# Reading a nanobody interface: the DUF2703 domain-containing protein

The starting design is a nanobody (VHH) of 125 residues, modelled against a mostly helical surface of a DUF2703 domain-containing protein from a Micrarchaeota archaeon. Every structure and outcome here comes from computation, and none is measured in an assay.

The target, which may be one domain of the protein: MAKKINIEVRYVDRDTCSRCKKTGENTEKTYRKLKSELEKLGVGVSFKTRKLPLSKLKQSNSVFINGKDLGVLLKEDGGLSVGQSTCYGCSKIMQKPCVCRTYTHKGKRYRYITESMIKEAVMKILRDRIQKMKVQIKIPKKQGKRRA

The starting design: QVQLVESGGGSVQAGGSLRLSCAASGQTFITGRLGWFRQAPGKEREGVAALGFLAGKIYYADSVKGRFTVSLDNAKNTVYLQMNSLKPEDTALYYCAALVLDLLAESGVKLYDYWGQGTQVTVSA

Predicted starting complex, target first:
């Protein structure tokens, strides 16, 4: 479908929330590496951040790729699950106890999104794109009916 | 590692046809581009035709459009170049080449070029 990889970090706050800060840093690093190489293959890569209202706190500390949540992209194929833990940054902002996303990846728990998770999500998208391209290119047919 | 093996070269009279094959084998990586280059004696290597898997495009040099067709056999991991209406100017060593993306490289995201050994195509007047 798209010839682009659009990467979007979503957060409620990055100043007091260390998870969102670290996710943003990791995502920007990965974006630069991906952009450098994928453009050589004719694939555009973009990066943006999106500040969320407090009403959407459940989406904070997340990365979306081509409009899809990374946690959904890697749920079955990437060994990734999304959890929650007490979040001092958002509790301070909300002035009450609250939780933020965590990520368990291949048995290890992280309070932020890693470069590895982003690379795996992009890899899944690119593999799906390659499979679609292979389906669209017709294989030369044997000419069995031409036997006279 | 990716290995590319070309076949199907040979000699043919002008107006004739040949089909080149490029069998790809090796480790599971993301193939971003797979295609054909050629080099005539005393000339620079030039791109002929390619499948841009990630860009979703098929590319042809202007000099071969309408005469050459690239296609793929998924089951055999083989790409073909069907060359019709051959001209003496098409005489060259034809190479299969792949541009492969490795996202799992520890030091970052890497692109690698792999080249076959080439197969000679000679078109006599």
């Amino acid at each position: 479908m798209a010839k682009k990889i659009n990467i979007e970090v979503r957060y409620v706050d990055r100043d007091t929330c260390s998870r969102c800060k670290k996710t943003g840093e990791n995502t920007e690093k990965t974006y630069r590496k991906l952009k450098s190489e994928l453009e050589k293959l004719g694939v555009g890569v973009s990066f943006k951040t999106r500040k969320l209202p407090l009403s959407k706190l459940k989406q904070s500390n997340s990365v979306f790729i081509n409009g899809k949540d990374l946690g959904v992209l890697l749920k079955e194929d990437g060994g990734l699950s999304v959890g929650q833990s007490t979040c001092y940054g958002c509790s301070k902002i909300m002035q009450k106890p609250c939780v933020c996303r965590t990520y368990t990846h291949k048995g290890k728990r992280y309070r932020y999104i890693t470069e590895s998770m982003i690379k795996e999500a992009v890899m899944k998208i690119l593999r799906d794109r390659i499979q679609k391209m292979k389906v669209q290119i017709k294989i030369p047919k044997k000419q069995g009916k031409r036997r006279a | 590692q990716v290995q590319l093996v070309e076949s199907g070269g040979g000699s043919v009279q002008a107006g004739g046809s040949l089909r080149l094959s490029c069998a790809a084998s090796g480790q599971t990586f993301i193939t971003g581009r797979l295609g054909w280059f050629r080099q005539a004696p005393g000339k620079e290597r030039e791109g002929v035709a390619a499948l841009g898997f990630l860009a979703g495009k098929i590319y042809y040099a202007d000099s071969v459009k309408g005469r050459f067709t690239v296609s793929l056999d998924n089951a055999k991991n083989t790409v073909y170049l069907q060359m019709n209406s051959l001209k003496p100017e098409d005489t060259a060593l034809y190479y299969c080449a792949a541009l492969v993306l490795d996202l799992l490289a520890e030091s970052g995201v890497k692109l690698y070029d792999y080249w076959g050994q080439g197969t000679q195509v000679t078109v006599s007047a």

Numbering runs sequentially along each chain and follows no antibody scheme.

All three of the binder's recognition loops, the CDRs, reach the target. In CDR1, Ile30 lies against target Met123, Leu126, Arg127 and Ile130, while binder Arg33 hydrogen-bonds to the backbone of target Lys40. In CDR2, Leu51, Phe53 and Leu54 cover target residues including Leu41, Val43, Met133 and Ile137. CDR3 lays Leu99, Leu101, Leu103, Leu104, Val109 and Leu111 along the target's Lys33 to Leu41 stretch and its Val122 and Met123. Framework residues Leu72 and Asn74 meet target Lys134.

Each variant is built on the best design so far, called the working design, and is compared with it.

## 1. Phe53 to Ser

Phe53, in CDR2, rests on target Met133. The serine variant's predicted binding underperforms the working design, so phenylalanine stays.

Ser53 only grazes target Ile130 and Met133, and the binder shifts position. An aromatic ring offers methionine a broad nonpolar face, which a small polar side chain probably cannot replace.

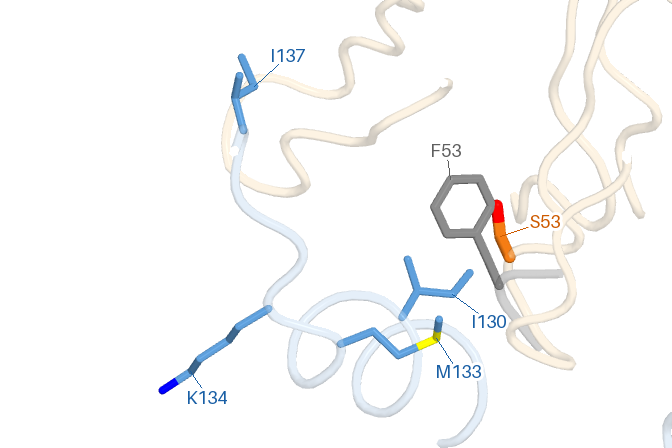
Phe53 to Ser, with the old side chain in gray, the new one in orange, and target Ile130, Met133, Lys134 and Ile137 in blue. Dashes in these pictures mark polar contacts in a single prediction; the discussion ignores those that don't recur across predictions.

## 2. Leu101 to Lys

Leu101, in CDR3, sits against target Leu38 and Leu41. With lysine in place, the binder is predicted to underperform the working design by a wide margin, and the substitution is dropped.

The variant cannot be placed reliably on the target, so there are no new contacts to read. A likely cause is the cost of taking a charged group out of water and setting it among leucines.

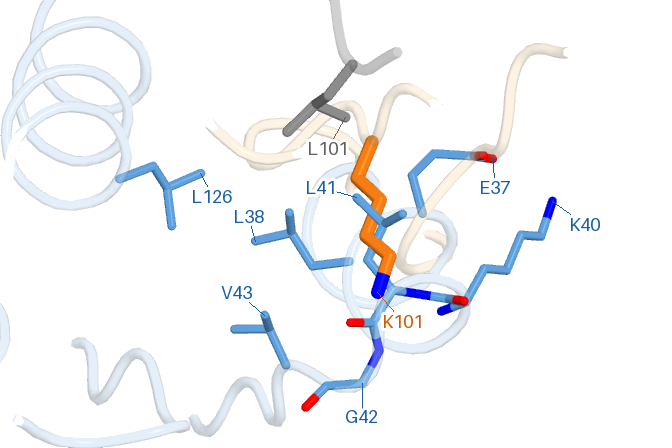
Leu101 to Lys, laid onto the earlier design's pose, near target Leu38, Leu41 and Leu126.

## 3. Arg33 to Tyr and Leu51 to Val

Arg33, in CDR1, hydrogen-bonds to the backbone of target Lys40, and Leu51, in CDR2, touches target Ile137. This variant is predicted to be strongly affinity-lowering, and neither substitution is kept.

No dependable arrangement of the complex emerges. Tyrosine may fail to reproduce arginine's hydrogen bond, and valine may be too short to reach the isoleucine, but the two effects cannot be separated.

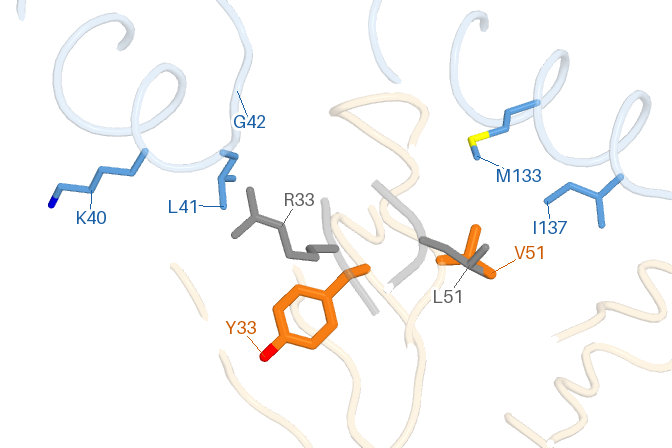
Arg33 to Tyr and Leu51 to Val, with target Lys40, Leu41, Met133 and Ile137.

## 4. Leu103 to Phe

Leu103, in CDR3, contacts target Val122 and Met123. The phenylalanine variant's computed binding parallels the working design, which keeps its leucine.

Phe103 lies against target Leu34, Lys119 and Met123. Its neighbours adjust: binder Val109 trades target Lys33 for Lys119, and binder Leu104 loses target Met123. The site seems to accept a larger hydrophobic group, with gains and losses roughly cancelling.

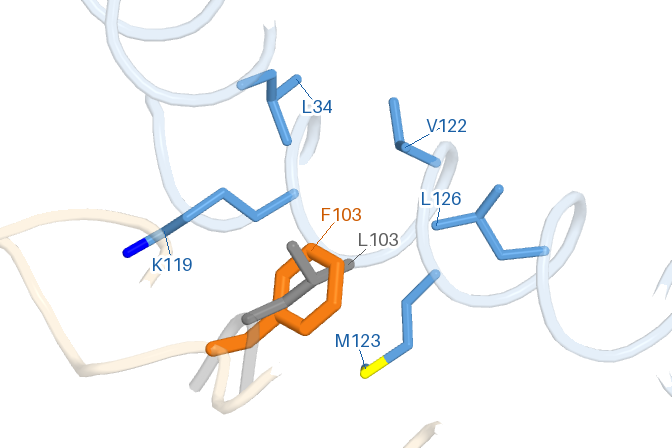
Leu103 to Phe among target Leu34, Lys119, Val122, Met123 and Leu126.

## 5. Leu111 to Tyr

Leu111, in CDR3, leans on target Glu37, Lys40 and Leu41. With tyrosine in place, the modelled binder falls short of the working design, so leucine remains.

Tyr111 hydrogen-bonds to target Glu37 and still touches Leu41. However, the binder moves, and its Leu99 and Leu101 lose target Leu41 and Leu38, respectively. The new hydrogen bond apparently does not repay the disturbance to nearby packing.

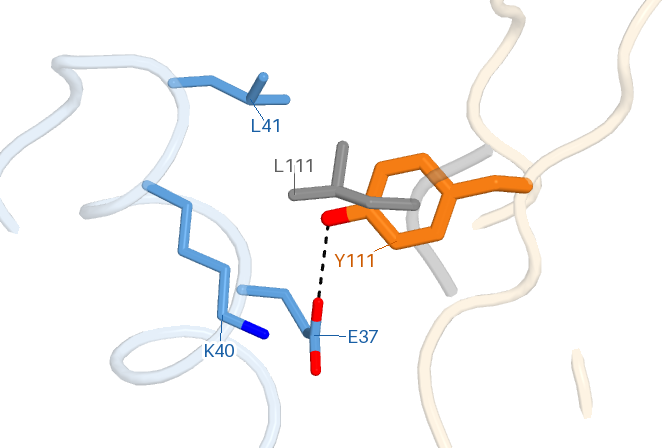
Leu111 to Tyr beside target Glu37, Lys40 and Leu41.

## 6. Leu101 to Arg

This substitution returns to the CDR3 leucine that meets target Leu38 and Leu41. The variant is predicted to lower affinity sharply and is set aside.

As with lysine, the prediction settles on no trustworthy binding geometry. Two different positive side chains give the same result, which supports the inference that this nonpolar patch accommodates their charge poorly.

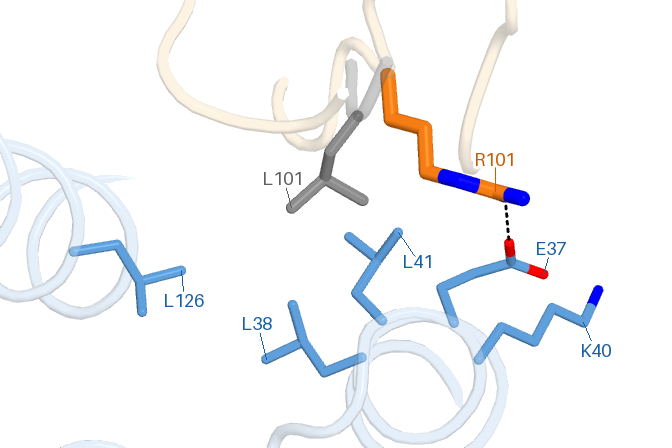
Leu101 to Arg, with target Glu37, Leu38, Leu41 and Leu126.

## 7. Gly32 to Gln and Phe53 to Ala

Gly32, in CDR1, makes slight contact with target Leu41, while binder Phe53 covers target Met133. The double variant's predicted binding falls far below the working design, and both substitutions are discarded.

Its position on the target is too uncertain to interpret. Losing the ring is a plausible cause, given variant 1, although the glutamine may add a penalty of its own.

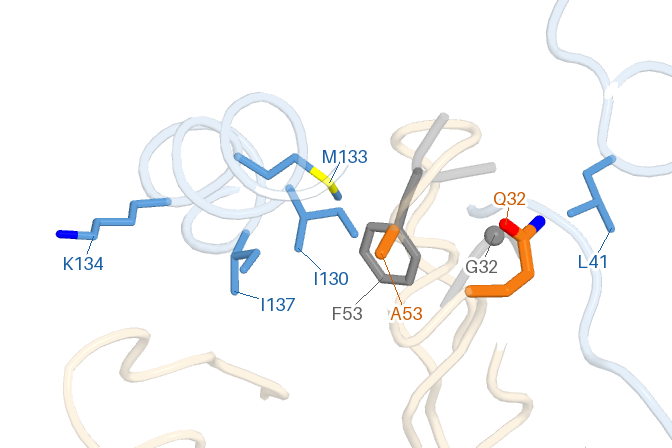
Gly32 to Gln and Phe53 to Ala, with target Leu41, Ile130, Met133 and Ile137.

## 8. Gly32 to Phe and Leu111 to Gly

Binder Gly32 skims target Leu41, and binder Leu111 contacts target Glu37, Lys40 and Leu41. With both substitutions in place, the binder is expected to underperform the working design, so neither carries forward.

Phe32 reaches target Leu41, Leu126 and Ile130, whereas Gly111 holds no lasting contact. The binder shifts, its Ile30 loses target Leu126, and its Val109 loses target Lys33 and Leu34. The ring may displace its neighbours, or glycine may loosen CDR3; this pair cannot tell us which.

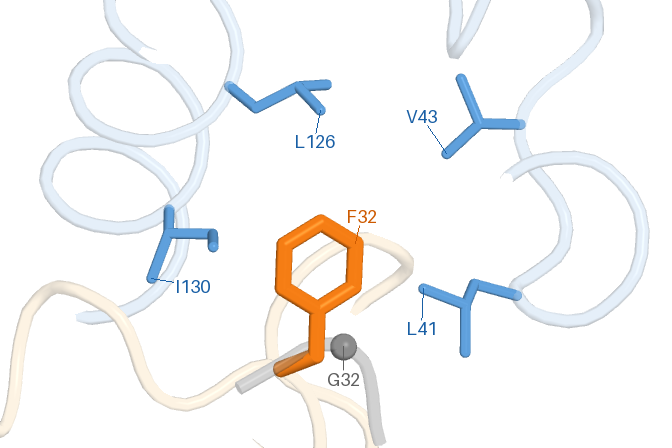
Gly32 to Phe near target Leu41, Val43, Leu126 and Ile130.

## 9. Gly52 to Arg

Gly52, in CDR2, lightly brushes target Met133. The arginine variant is computed to be strongly affinity-lowering, and glycine stays.

No reliable bound structure is found. Position 52 lies between binder Leu51 and Phe53, both of which touch the target, so there may be little room for a long, charged side chain. Glycine may also permit a backbone shape the loop needs.

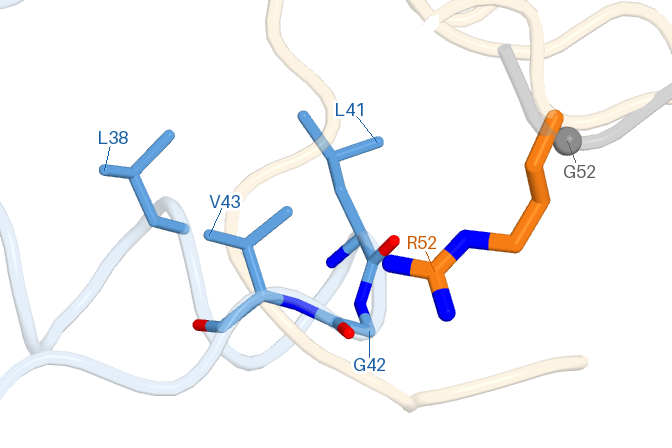
Gly52 to Arg, laid onto the earlier design's pose, with target Leu38, Leu41, Gly42 and Val43.

## 10. Phe29 to Asp

Phe29, in CDR1, has no consistent contact with the target. The aspartate variant's predicted binding outperforms the working design, and it becomes the new working design.

Asp29 forms a salt bridge with target Arg127. Binder Leu72 loses its packing against target Ile137, as does binder Leu111 against target Glu37. The likely benefit is that a hydrophobic group with no steady partner gives way to a complementary charge beside the nonpolar patch.

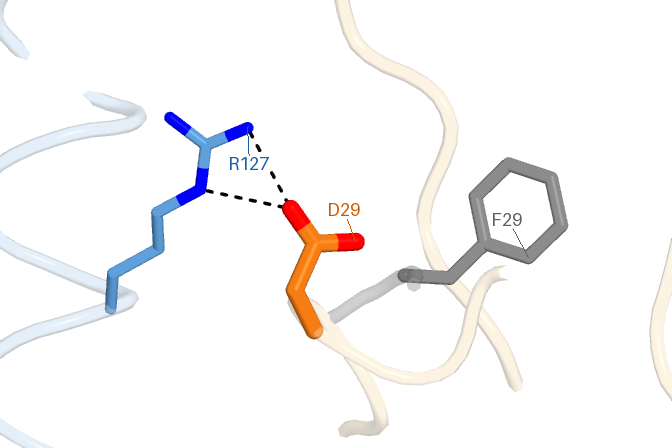
Phe29 to Asp beside target Arg127.

## 11. Ile58 to Val

Ile58, in CDR2, has only glancing contact with target Met133 and Arg147. With valine in place, the binder is predicted to match the working design, and isoleucine is retained.

Val58 still grazes target Met133. Trimming one carbon from so peripheral a residue probably changes little of the buried surface.

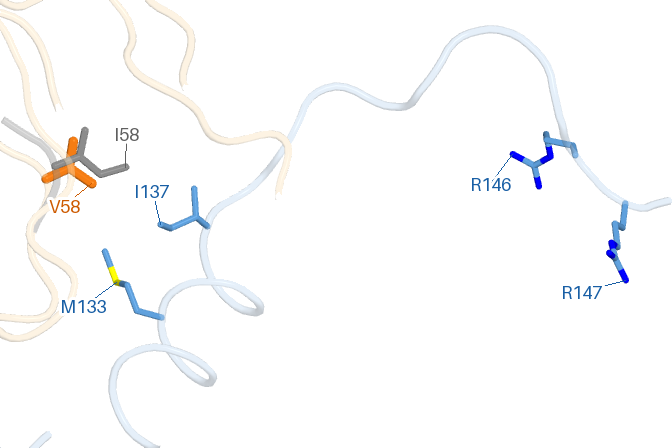
Ile58 to Val, with target Met133, Ile137, Arg146 and Arg147.

## 12. Thr31 to Val and Gly32 to Asn

In CDR1, Thr31 just reaches target Ile130, and Gly32 just reaches target Leu41. The variant is predicted to be affinity-preserving, and the working design stays as it is.

Both new side chains remain marginal, Val31 near target Ile130 and Lys134, and Asn32 near target Leu41 and Ile130. The binder shifts, and its Thr28 and Asp29 gain backbone hydrogen bonds to target Lys134 and Gln131, respectively. CDR3 meanwhile gives up some packing against target Leu38, Leu41 and Met123, which may offset those gains.

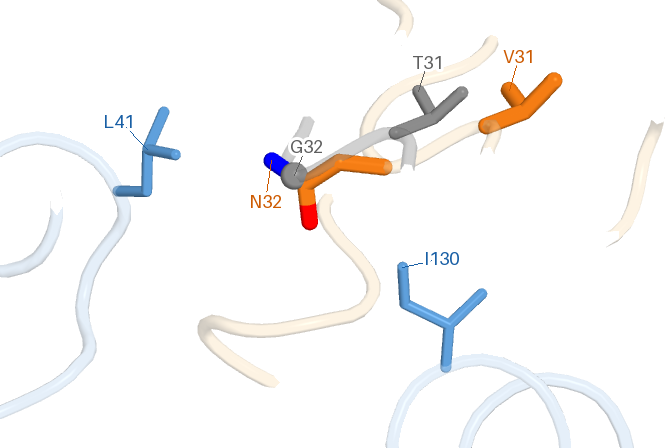
Thr31 to Val and Gly32 to Asn near target Leu41 and Ile130.

## 13. Ile30 to Leu and Gly32 to Asn

Ile30, in CDR1, contacts target Met123, Leu126, Arg127 and Ile130, and binder Gly32 lies at the fringe of target Leu41. This variant's computed binding surpasses the working design, so both substitutions join Asp29 in the new working design.

Leu30 keeps only target Met123 and Arg127, and Asn32 lightly touches target Leu41 and Ile130. Elsewhere, binder Thr28 gains a backbone hydrogen bond to target Lys134, and binder Leu103 adds target Leu34 and Leu126, though other CDR3 contacts are lost.

The local contacts do not explain the gain, which may reflect a small resettling of the loops. Comparison with variant 12 points toward Leu30, but that variant also changes position 31, so neither substitution is isolated.

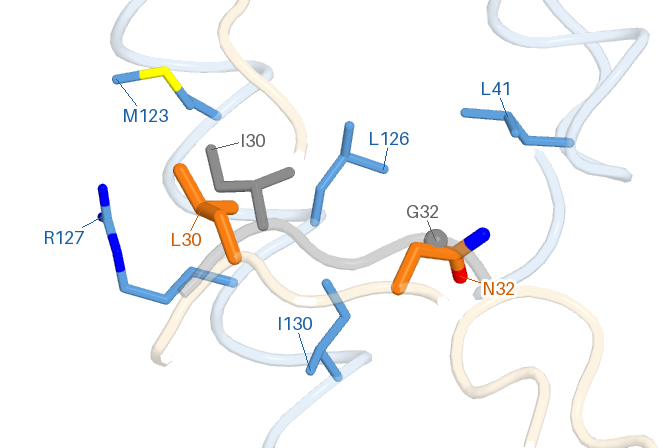
Ile30 to Leu and Gly32 to Asn, with target Leu41, Met123, Leu126, Arg127 and Ile130.

## 14. Ile58 to Leu and Leu111 to Arg

In the working design, Ile58 now has no stable target contact, and Leu111 only skims target Glu37 and Leu41. With both substitutions in place, the binder is predicted to be on a par with the working design, and neither is adopted.

Leu58 grazes target Ile137. Arg111 forms a salt bridge with target Glu37 and lies against Leu41. Arginine is probably tolerated here, unlike at position 101, because it finds an acidic partner. Still, a new salt bridge need not bring a gain, since both charges give up contact with water to form it.

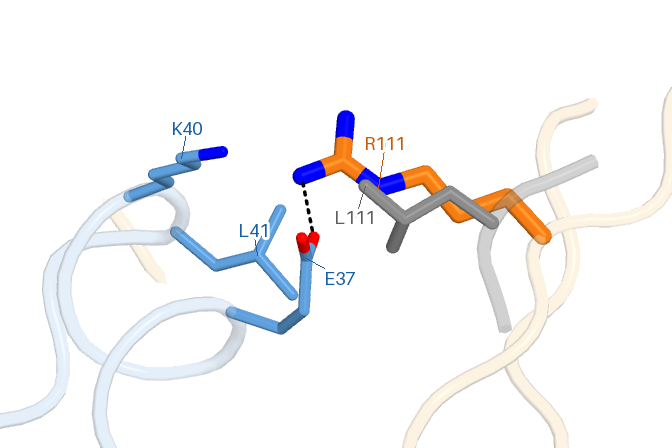
Leu111 to Arg beside target Glu37, Lys40 and Leu41.

## 15. Asp29 to Phe and Ala55 to Thr

Binder Asp29 rests against target Arg127 and forms a salt bridge with it, while Ala55, in CDR2, brushes target Leu41 and Arg129. The variant is predicted to lower affinity greatly, and the working design is unchanged.

Phe29 still touches target Arg127 and makes a backbone hydrogen bond to target Gln131, but the salt bridge is gone. Thr55 meets target Gly42, and binder Leu103 loses target Leu34 and Leu126. Variant 10 makes the lost charge pair a likely cause, although threonine may contribute.

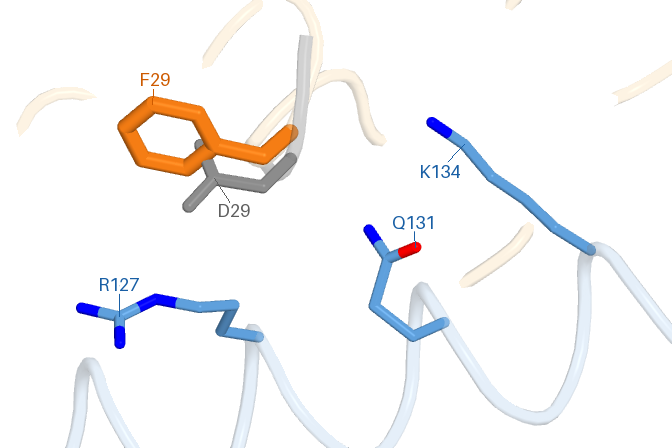
Asp29 to Phe, with target Arg127, Gln131 and Lys134.

## The resulting design

The best design overall is variant 13, which carries Phe29 to Asp, Ile30 to Leu and Gly32 to Asn, all in CDR1. It is predicted to bind far better than the starting design, and its interface is modelled with confidence.

Its sequence: QVQLVESGGGSVQAGGSLRLSCAASGQTDLTNRLGWFRQAPGKEREGVAALGFLAGKIYYADSVKGRFTVSLDNAKNTVYLQMNSLKPEDTALYYCAALVLDLLAESGVKLYDYWGQGTQVTVSA

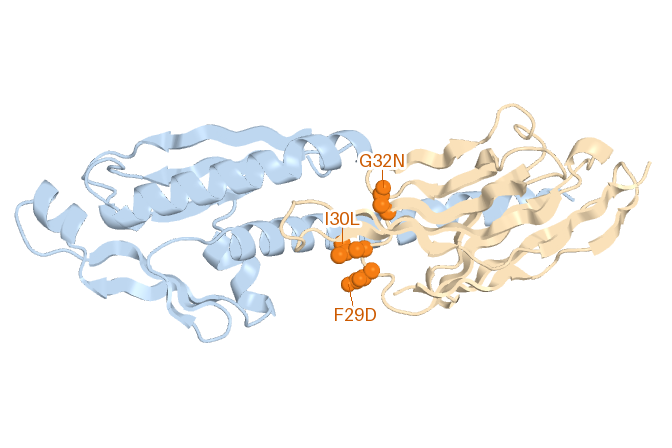
The whole final complex, with the target in pale blue, the binder in pale orange, and the side chains that differ from the start as orange spheres.

## What this target wants from a binder

The predictions favor a broad hydrophobic surface laid across the target's helices. In CDR2, aromatic Phe53 covers target Ile130, Met133, Lys134 and Ile137, flanked by binder Leu51 and Leu54. In CDR3, nonpolar Leu101 meets target Leu41, while binder Leu103, Leu104 and Val109 cover the region around target Leu34 and Met123. Binder position 103 accepts either leucine or phenylalanine.

Around this surface, the predictions favor aspartate at binder position 29, opposite target Arg127, the only substitution to bring a gain when tested alone. Binder Leu30 and Asn32 are favored as a pair. Backbone hydrogen bonds to target Lys33, Lys119, Arg129 and Lys134 complete the modelled interface. Binder position 58 tolerates similar aliphatic residues. Position 111 accepts leucine or, in the one combination tried, arginine, whereas tyrosine fares worse.

The predictions argue against positive charge at binder position 101, arginine in place of Gly52, and a small side chain in place of Phe53. They also disfavor Tyr33 paired with Val51, and Phe32 paired with Gly111. Throughout, a new contact has to be weighed against the packing that is lost elsewhere.